The starting design is an 82-residue minibinder against a four-helix bundle protein from the PVC group.

Target sequence: MPENSKKYDLEERTFEFARDVRVFVRKLKKDIPNIEDSKQLVRASGSVGANYIEANEALSKKDFIMRIKICRKEAKESVFWLKLISAEDDSSLEKERQRLLQEGI

Starting binder sequence: GEEEEEEEEAEPLSKYSVEELKFILAMAKKIVERNAGRDESVAEQFRELQRMVLRILIRKASEAGDEEEAERFRRQLEEVDQ

This is the structural model for those sequences.
Amino acid sequence: MPENSKKYDLEERTFEFARDVRVFVRKLKKDIPNIEDSKQLVRASGSVGANYIEANEALSKKDFIMRIKICRKEAKESVFWLKLISAEDDSSLEKERQRLLQEGI
Amino acid sequence: GEEEEEEEEAEPLSKYSVEELKFILAMAKKIVERNAGRDESVAEQFRELQRMVLRILIRKASEAGDEEEAERFRRQLEEVDQ
Repeated sequence: MPENSKKYDLEERTFEFARDVRVFVRKLKKDIPNIEDSKQLVRASGSVGANYIEANEALSKKDFIMRIKICRKEAKESVFWLKLISAEDDSSLEKERQRLLQEGI
Repeated sequence: GEEEEEEEEAEPLSKYSVEELKFILAMAKKIVERNAGRDESVAEQFRELQRMVLRILIRKASEAGDEEEAERFRRQLEEVDQ
């Protein structure tokens, strides 16, 4: 595929981000803070992908811009929740948390 | 608010990074390609979005002193009008 493979793959990347978030969340210790923060992370990360899909299907530039703004906001929110979540002392989970943080940015 | 609308075409987009603007430009190009010759109203709206984004990119490049980059965006803007 052409030179913009990262941009052309963004639909796939947003889906993978949401999926990887869900895999990460399933591995977390289920204490009250992690449960509550994970609910927010799962919602926000899925919303990134959903609004990207809506933007790609937009029938007006105004609707497109609105969807892009929501994607940007939800990605920032996902990063916020990832920063709050504790991966305990499990270094492989902490590495995955850091990878997800970088991808959300 | 649902509005967060840009009463003017450039204001909310000018807050975006160059990377984000290039991404928006690429999406707009794809939407135009998909709709040109089929739903020309949609295609024209997204050509206008390309123009808006390109003008912002030209301005940002000129303000940074990168006239080569600004010229590349100007050429792309001409291509939209074709």

The binder's second and third helices supply most of the interface. Its I24, M27, I31, F46 and L49 surround the target's F64, while its F23 lies against the target's L10 and Y52. At one edge, binder P12 meets target K69, and binder Y16 and E20 meet target R72. All structures here are computer models, and the effects on binding are predicted from them rather than measured.

The first variant changes E to Q at position 5 and M to Y at position 27, and the modelled interaction gets weaker. No reliable binding mode emerges. E5, in helix 1, had no lasting contact, but M27, in helix 2, fitted among the target's Y52, A55, N56, F64 and I68. A rigid ring may not fit where flexible methionine does.

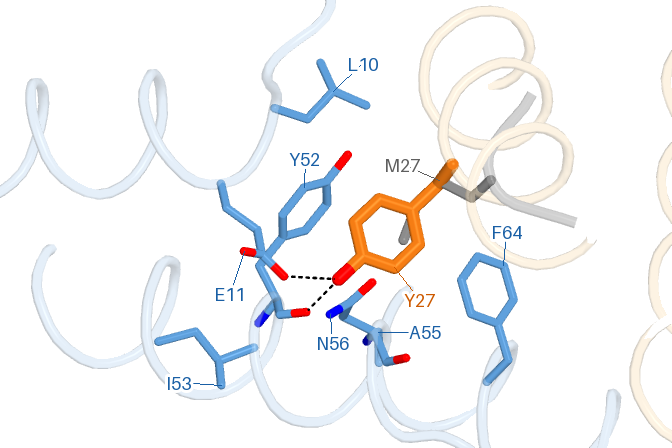
M to Y at position 27 near target Y52, A55, N56 and F64, with the old side chain gray, the new one orange and target residues blue. Here and below, any dashes link polar atoms that lie close in one sampled model; the text goes by what most predictions agree on, which may be fewer bonds.

The next combines E to W at position 5, K to W at 15, I to V at 31 and M to W at 52, for a predicted loss. The model cannot place it with confidence. Three bulky tryptophans arrive at positions with little or no contact, while valine shortens a helix 2 side chain that rested on target N56 and F64. Either could be responsible.

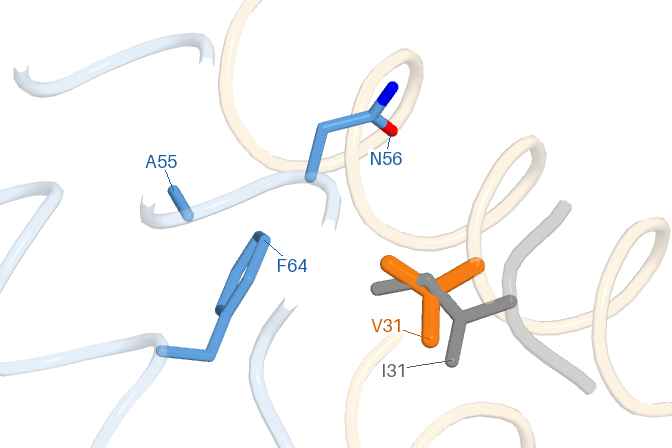
I to V at position 31 beside target A55, N56 and F64.

With E to K at position 3 and E to S at 5, the predicted effect is neutral. Neither helix 1 position holds on to the target before or after, which probably explains the tolerance. The starting design remains the current lead.

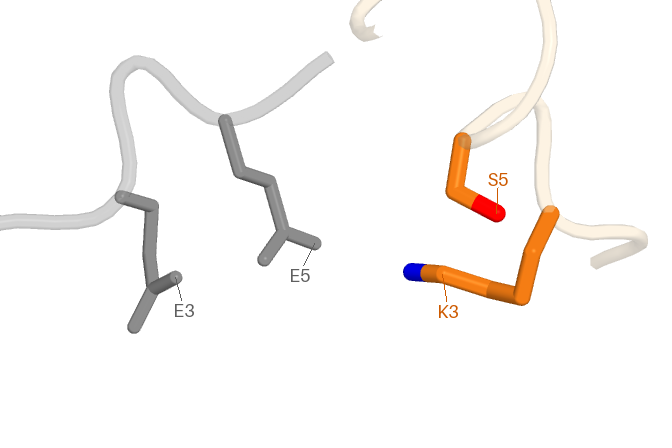
E to K at position 3 and E to S at 5, with no target residue close enough to draw.

Changing F to K at position 23, K to M at 30, I to V at 31 and Q to F at 45 makes the modelled interface deteriorate. The pose becomes uncertain. K30 had no stable partner, but F23 and I31 provided nonpolar packing, and Q45, in helix 3, hydrogen-bonded to the backbone of target K61, which a phenylalanine side chain cannot do.

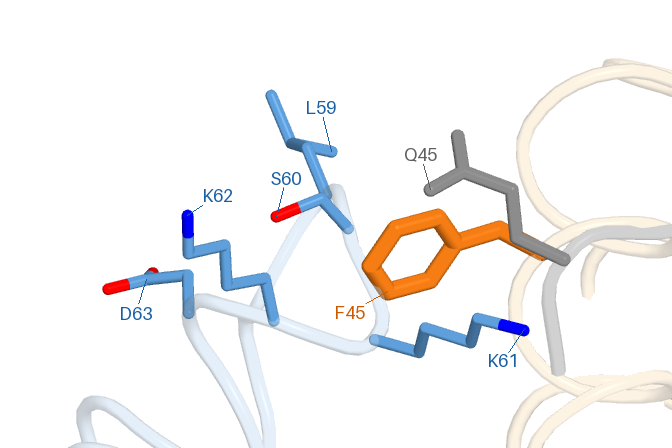
Q to F at position 45, overlaid on the earlier pose near target S60, K61 and K62.

E to Q at position 4 with E to K at 48 leaves the modelled interaction about as strong as before. Position 4 stays out of contact, and position 48, in helix 3, gives up only a glancing touch on target K61. Small shifts elsewhere, including a salt bridge from binder K30 to target D9, bring no net benefit, and the edits are not kept.

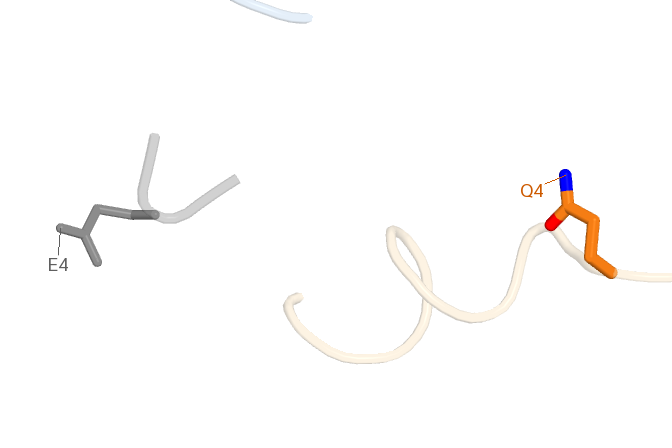
E to Q at position 4, with no target residue near enough to show.

A variant with E to D at position 3, P to G at 12, L to P at 49 and M to Y at 52 is inferior by the score. It has no dependable pose. P12 had touched target K69, and L49 had lain against target F64 and I65. Proline at 49 is a plausible culprit, since it removes a backbone hydrogen bond within helix 3.

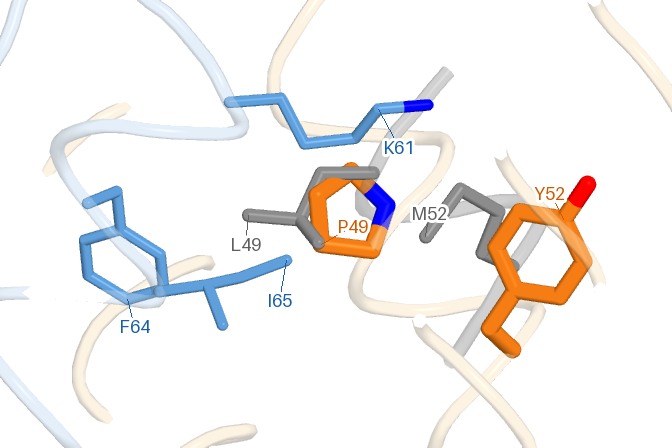
L to P at position 49 and M to Y at 52 near target K61, F64 and I65.

For E to T at position 20, F to G at 23, F to K at 46 and L to V at 49, the predicted effect is negative. No convincing complex forms. The edits remove the acid paired with target R72, the ring on target L10 and Y52, and part of the nonpolar cover of target F64. Placing a charged lysine against that ring may be especially costly.

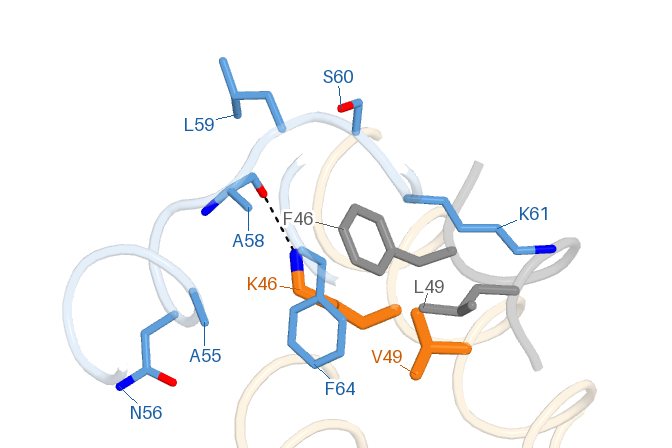
F to K at position 46 and L to V at 49 near target S60, K61 and F64.

The modelled interface improves with P to I at position 12, Y to H at 16, E to S at 48 and M to V at 52. I12 keeps the contact with target K69, and H16, in the loop, stays on target R72 but leaves I68. S48 turns a marginal touch on target K61 into a hydrogen bond, while V52 withdraws from it. Binder E9 now packs against target K61, and binder F23 against target Y8 and R13. Better engagement of K61 may contribute, though no edit is isolated. All four pass into the current lead.

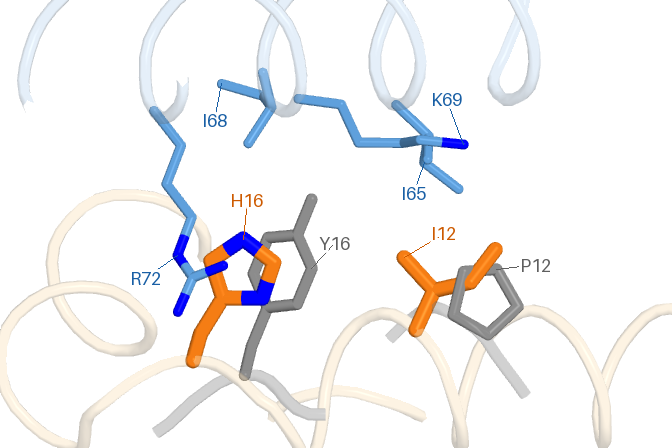
P to I at position 12 and Y to H at 16 beside target I68, K69 and R72.

Pairing E to L at position 5 with I to V at 31 gives a predicted loss. Position 5 loses only a faint contact with target K62. V31 still reaches target N56 but no longer F64, suggesting that isoleucine's extra carbon helps complete the packing there.

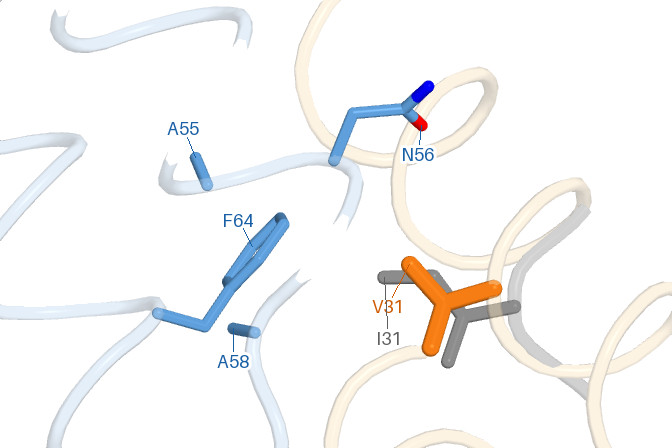
I to V at position 31 next to target N56 and F64.

With I to P at position 12, H to Y at 16, K to Q at 30 and L to A at 49, the modelled interaction gets weaker. The two reversions keep their partners, with Y16 regaining target I68, and Q30 just grazes target N56. A49 retains target K61 but falls short of F64. That gap is a reasonable explanation, although binder F23 also shifts away from target Y8 and R13.

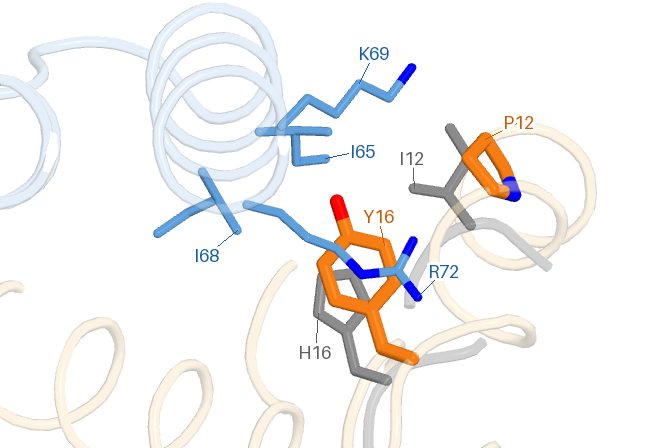
I to P at position 12 and H to Y at 16 near target I68, K69 and R72.

E to W at position 20 together with M to Y at 27 is inferior by the score. The binder's placement is unresolved. Tryptophan cannot keep the salt bridge to target R72, and tyrosine again replaces the methionine between target Y52 and F64, so both helix 2 edits could contribute.

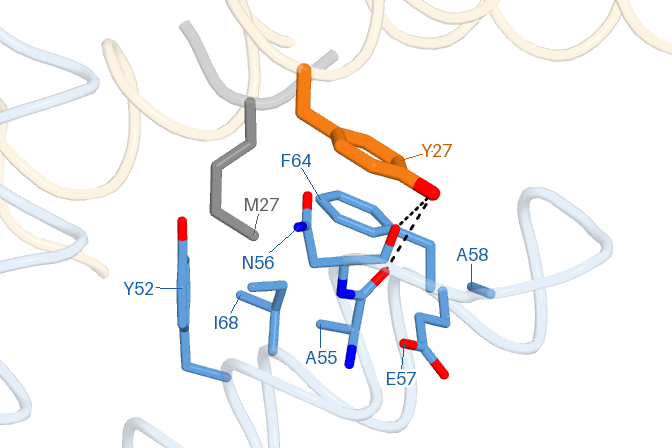
M to Y at position 27 among target Y52, A55, N56 and F64.

Neither a predicted gain nor a loss follows from E to D at position 9 and I to A at 58. The shorter acid in helix 1 preserves the salt bridge to target K61 and the packing on K61 and I65, so charge appears to matter more than length. Position 58, in helix 3, remains clear of the target. The current lead is unchanged.

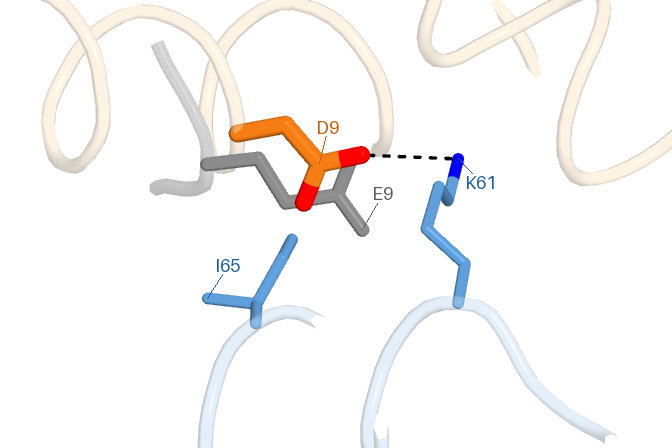
E to D at position 9 beside target K61 and I65.

When M to Y at position 27 accompanies I to L at 31, the modelled interface deteriorates sharply. No pose can be trusted. Both original side chains lay on target F64, and leucine, although the same size as isoleucine, branches differently. Tyrosine at 27 has now accompanied a loss with three different partners, which points to a poor fit without isolating it.

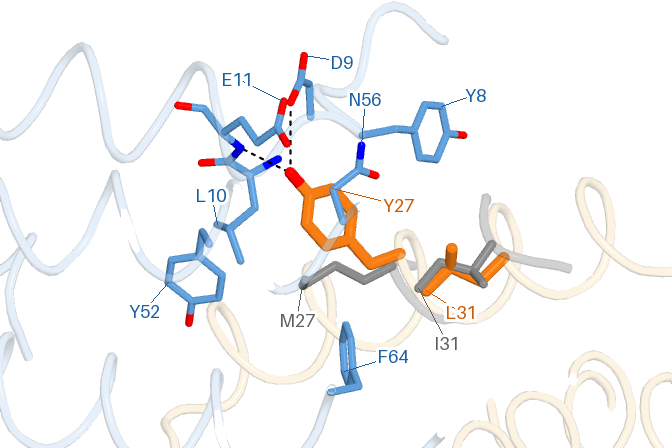
M to Y at position 27 and I to L at 31 near target Y52, N56 and F64.

A large predicted loss comes with A to H at position 26, R to H at 34, V to Y at 42 and L to E at 49. The model finds no settled arrangement. A26 had brushed target Y8, R34 had hydrogen-bonded to the backbone of target N56, and V42 had rested on target L59. Histidine may lack arginine's reach, and glutamate is probably a poor substitute for leucine against target F64.

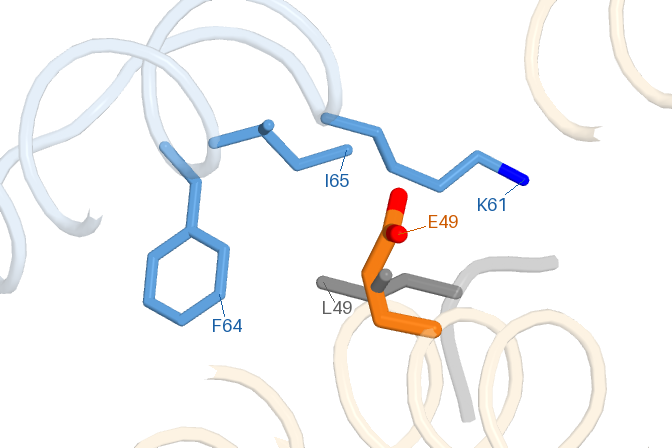
L to E at position 49 near target K61, F64 and I65.

Changing E to D at position 6 and F to G at 23 makes the modelled interaction much stronger. D6, in helix 1, forms a salt bridge with target K61 where glutamate had no steady partner. G23 only skims target Y8 and L10, whereas phenylalanine packed on both and on R13. Binder K15 also settles against target R72 as binder E20 loses its bridge there. The added ion pair may help, and removing the ring may let the helices sit better, but the contacts do not fully explain so large a gain. Both edits join the current lead.

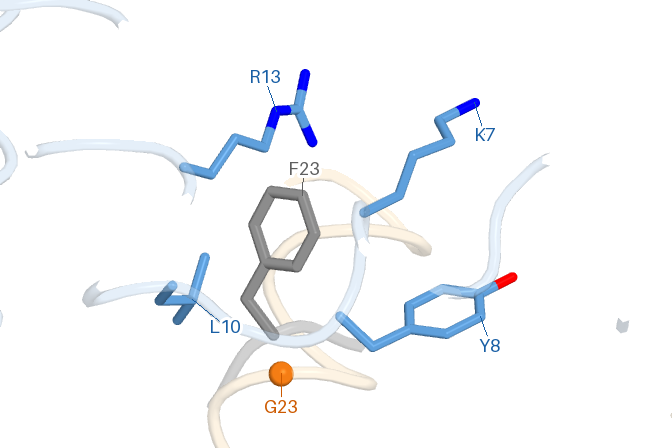
F to G at position 23 near target Y8, L10 and R13.

The predicted effect of F to Y at position 46 with L to I at 49 is strongly negative. Y46 adds hydrogen bonds to the backbone of target A58 and S60 and keeps its packing on S60 and F64, but leaves K61. I49 has the same partners as leucine. These contacts hardly account for the drop; a buried hydroxyl or a beta-branched side chain may disturb a close fit in helix 3.

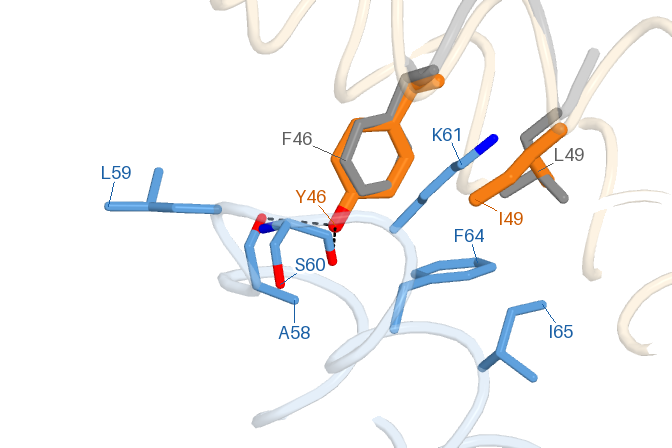
F to Y at position 46 and L to I at 49 beside target A58, S60, K61 and F64.

H to D at position 16 plus Q to E at 45 proves inferior by the score. D16 gains a salt bridge to target R72 but loses the packing that histidine had on I68 and R72. E45 keeps the hydrogen bond to the target's K61 backbone and adds contact with S60. Binder K15 and F46 also leave target R72 and K61, respectively, so the new charge pairing may not repay the lost packing.

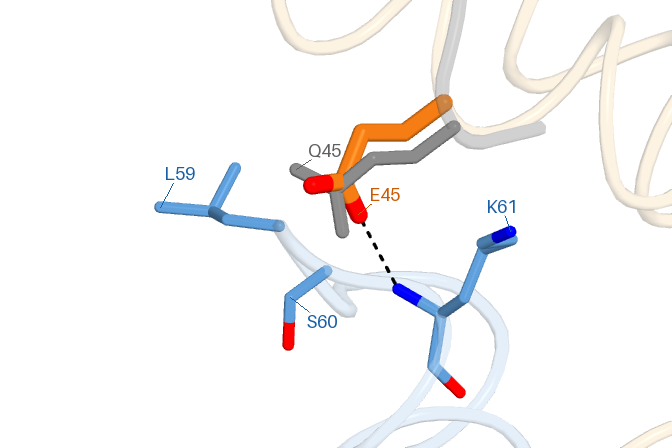
Q to E at position 45 near target L59, S60 and K61.

E to Y at position 19 and E to T at 20 yield a predicted gain. At position 19, in helix 2, a salt bridge to target R13 gives way to a ring lying against target Y8, L10 and R13, the patch that binder F23 once covered. T20 makes only light contact with target L10 and Y52. The aromatic packing is the likelier source of the gain, though the edits were not tested apart. Both are carried into the current lead.

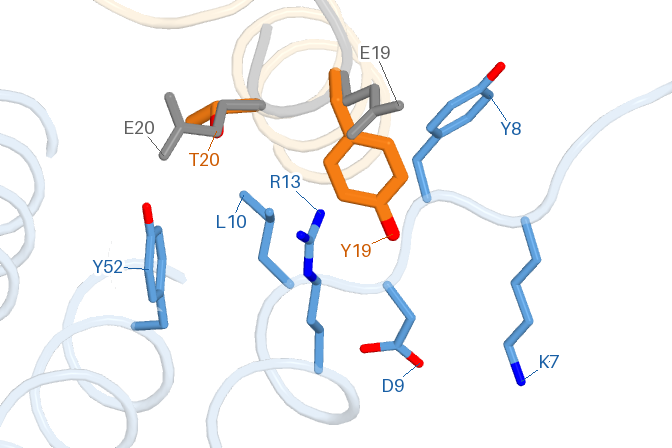
E to Y at position 19 and E to T at 20 near target Y8, L10, R13 and Y52.

With E to R at position 9, K to R at 15, I to V at 31 and V to T at 42, the modelled interaction gets far weaker. The binding mode is no longer well defined. R9 puts a positive charge where an acid paired with target K61, and R15 retains a like charge where lysine lay near target R72. Position 31 is shortened again, and a hydroxyl enters the position that met target L59. Repulsion and poorer packing could both contribute.

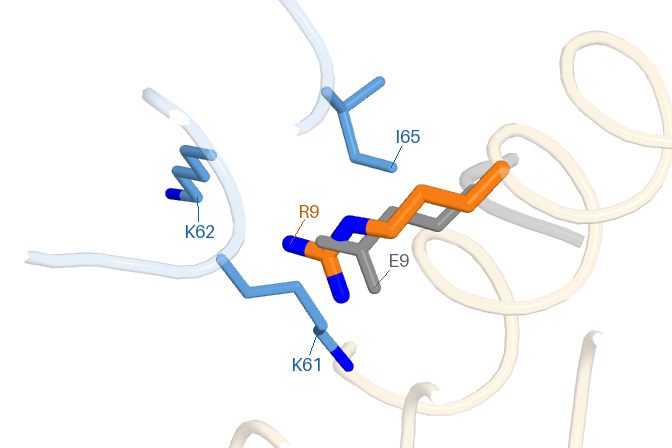
E to R at position 9 near target K61, K62 and I65.

The best design overall carries D6, I12, H16, Y19, T20, G23, S48 and V52. It is far superior to the start by the score, and its interface is modelled with confidence.

Final binder sequence: GEEEEDEEEAEILSKHSVYTLKGILAMAKKIVERNAGRDESVAEQFRSLQRVVLRILIRKASEAGDEEEAERFRRQLEEVDQ

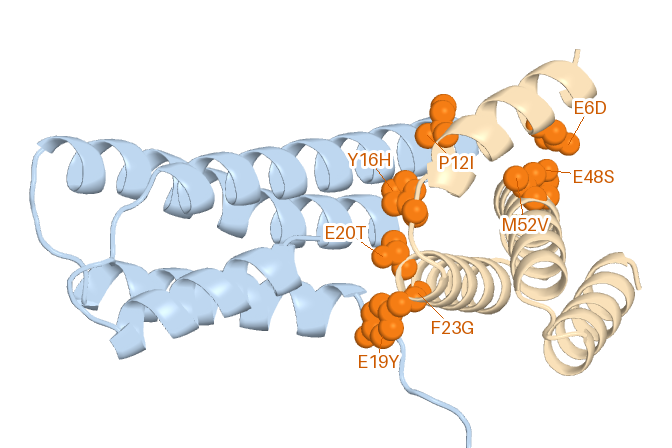
The final complex, with the target pale blue, the binder pale orange and side chains that differ from the start as orange spheres.

The predictions favor a closely fitted nonpolar surface around target F64, built from binder I24, M27, I31, F46 and L49, with flexible methionine at 27. Around target K61 they favor acids at binder positions 6 and 9, where either D or E serves at 9, and a small hydrogen-bonding serine at 48. The target's Y8, L10 and R13 appear best covered by an aromatic ring from position 19, with glycine at 23. At the edges, the favored design keeps I12 on target I65 and K69, H16 on target I68 and R72, V42 on target L59, and R34 and Q45 bonded to the target's backbone.

Although these edits were made in combination, the predictions argue against tyrosine at 27, shortening position 31, replacing F46 or L49 even conservatively, and placing a positive charge at 9. They also suggest that an added salt bridge or hydrogen bond is seldom worth a loss of fit.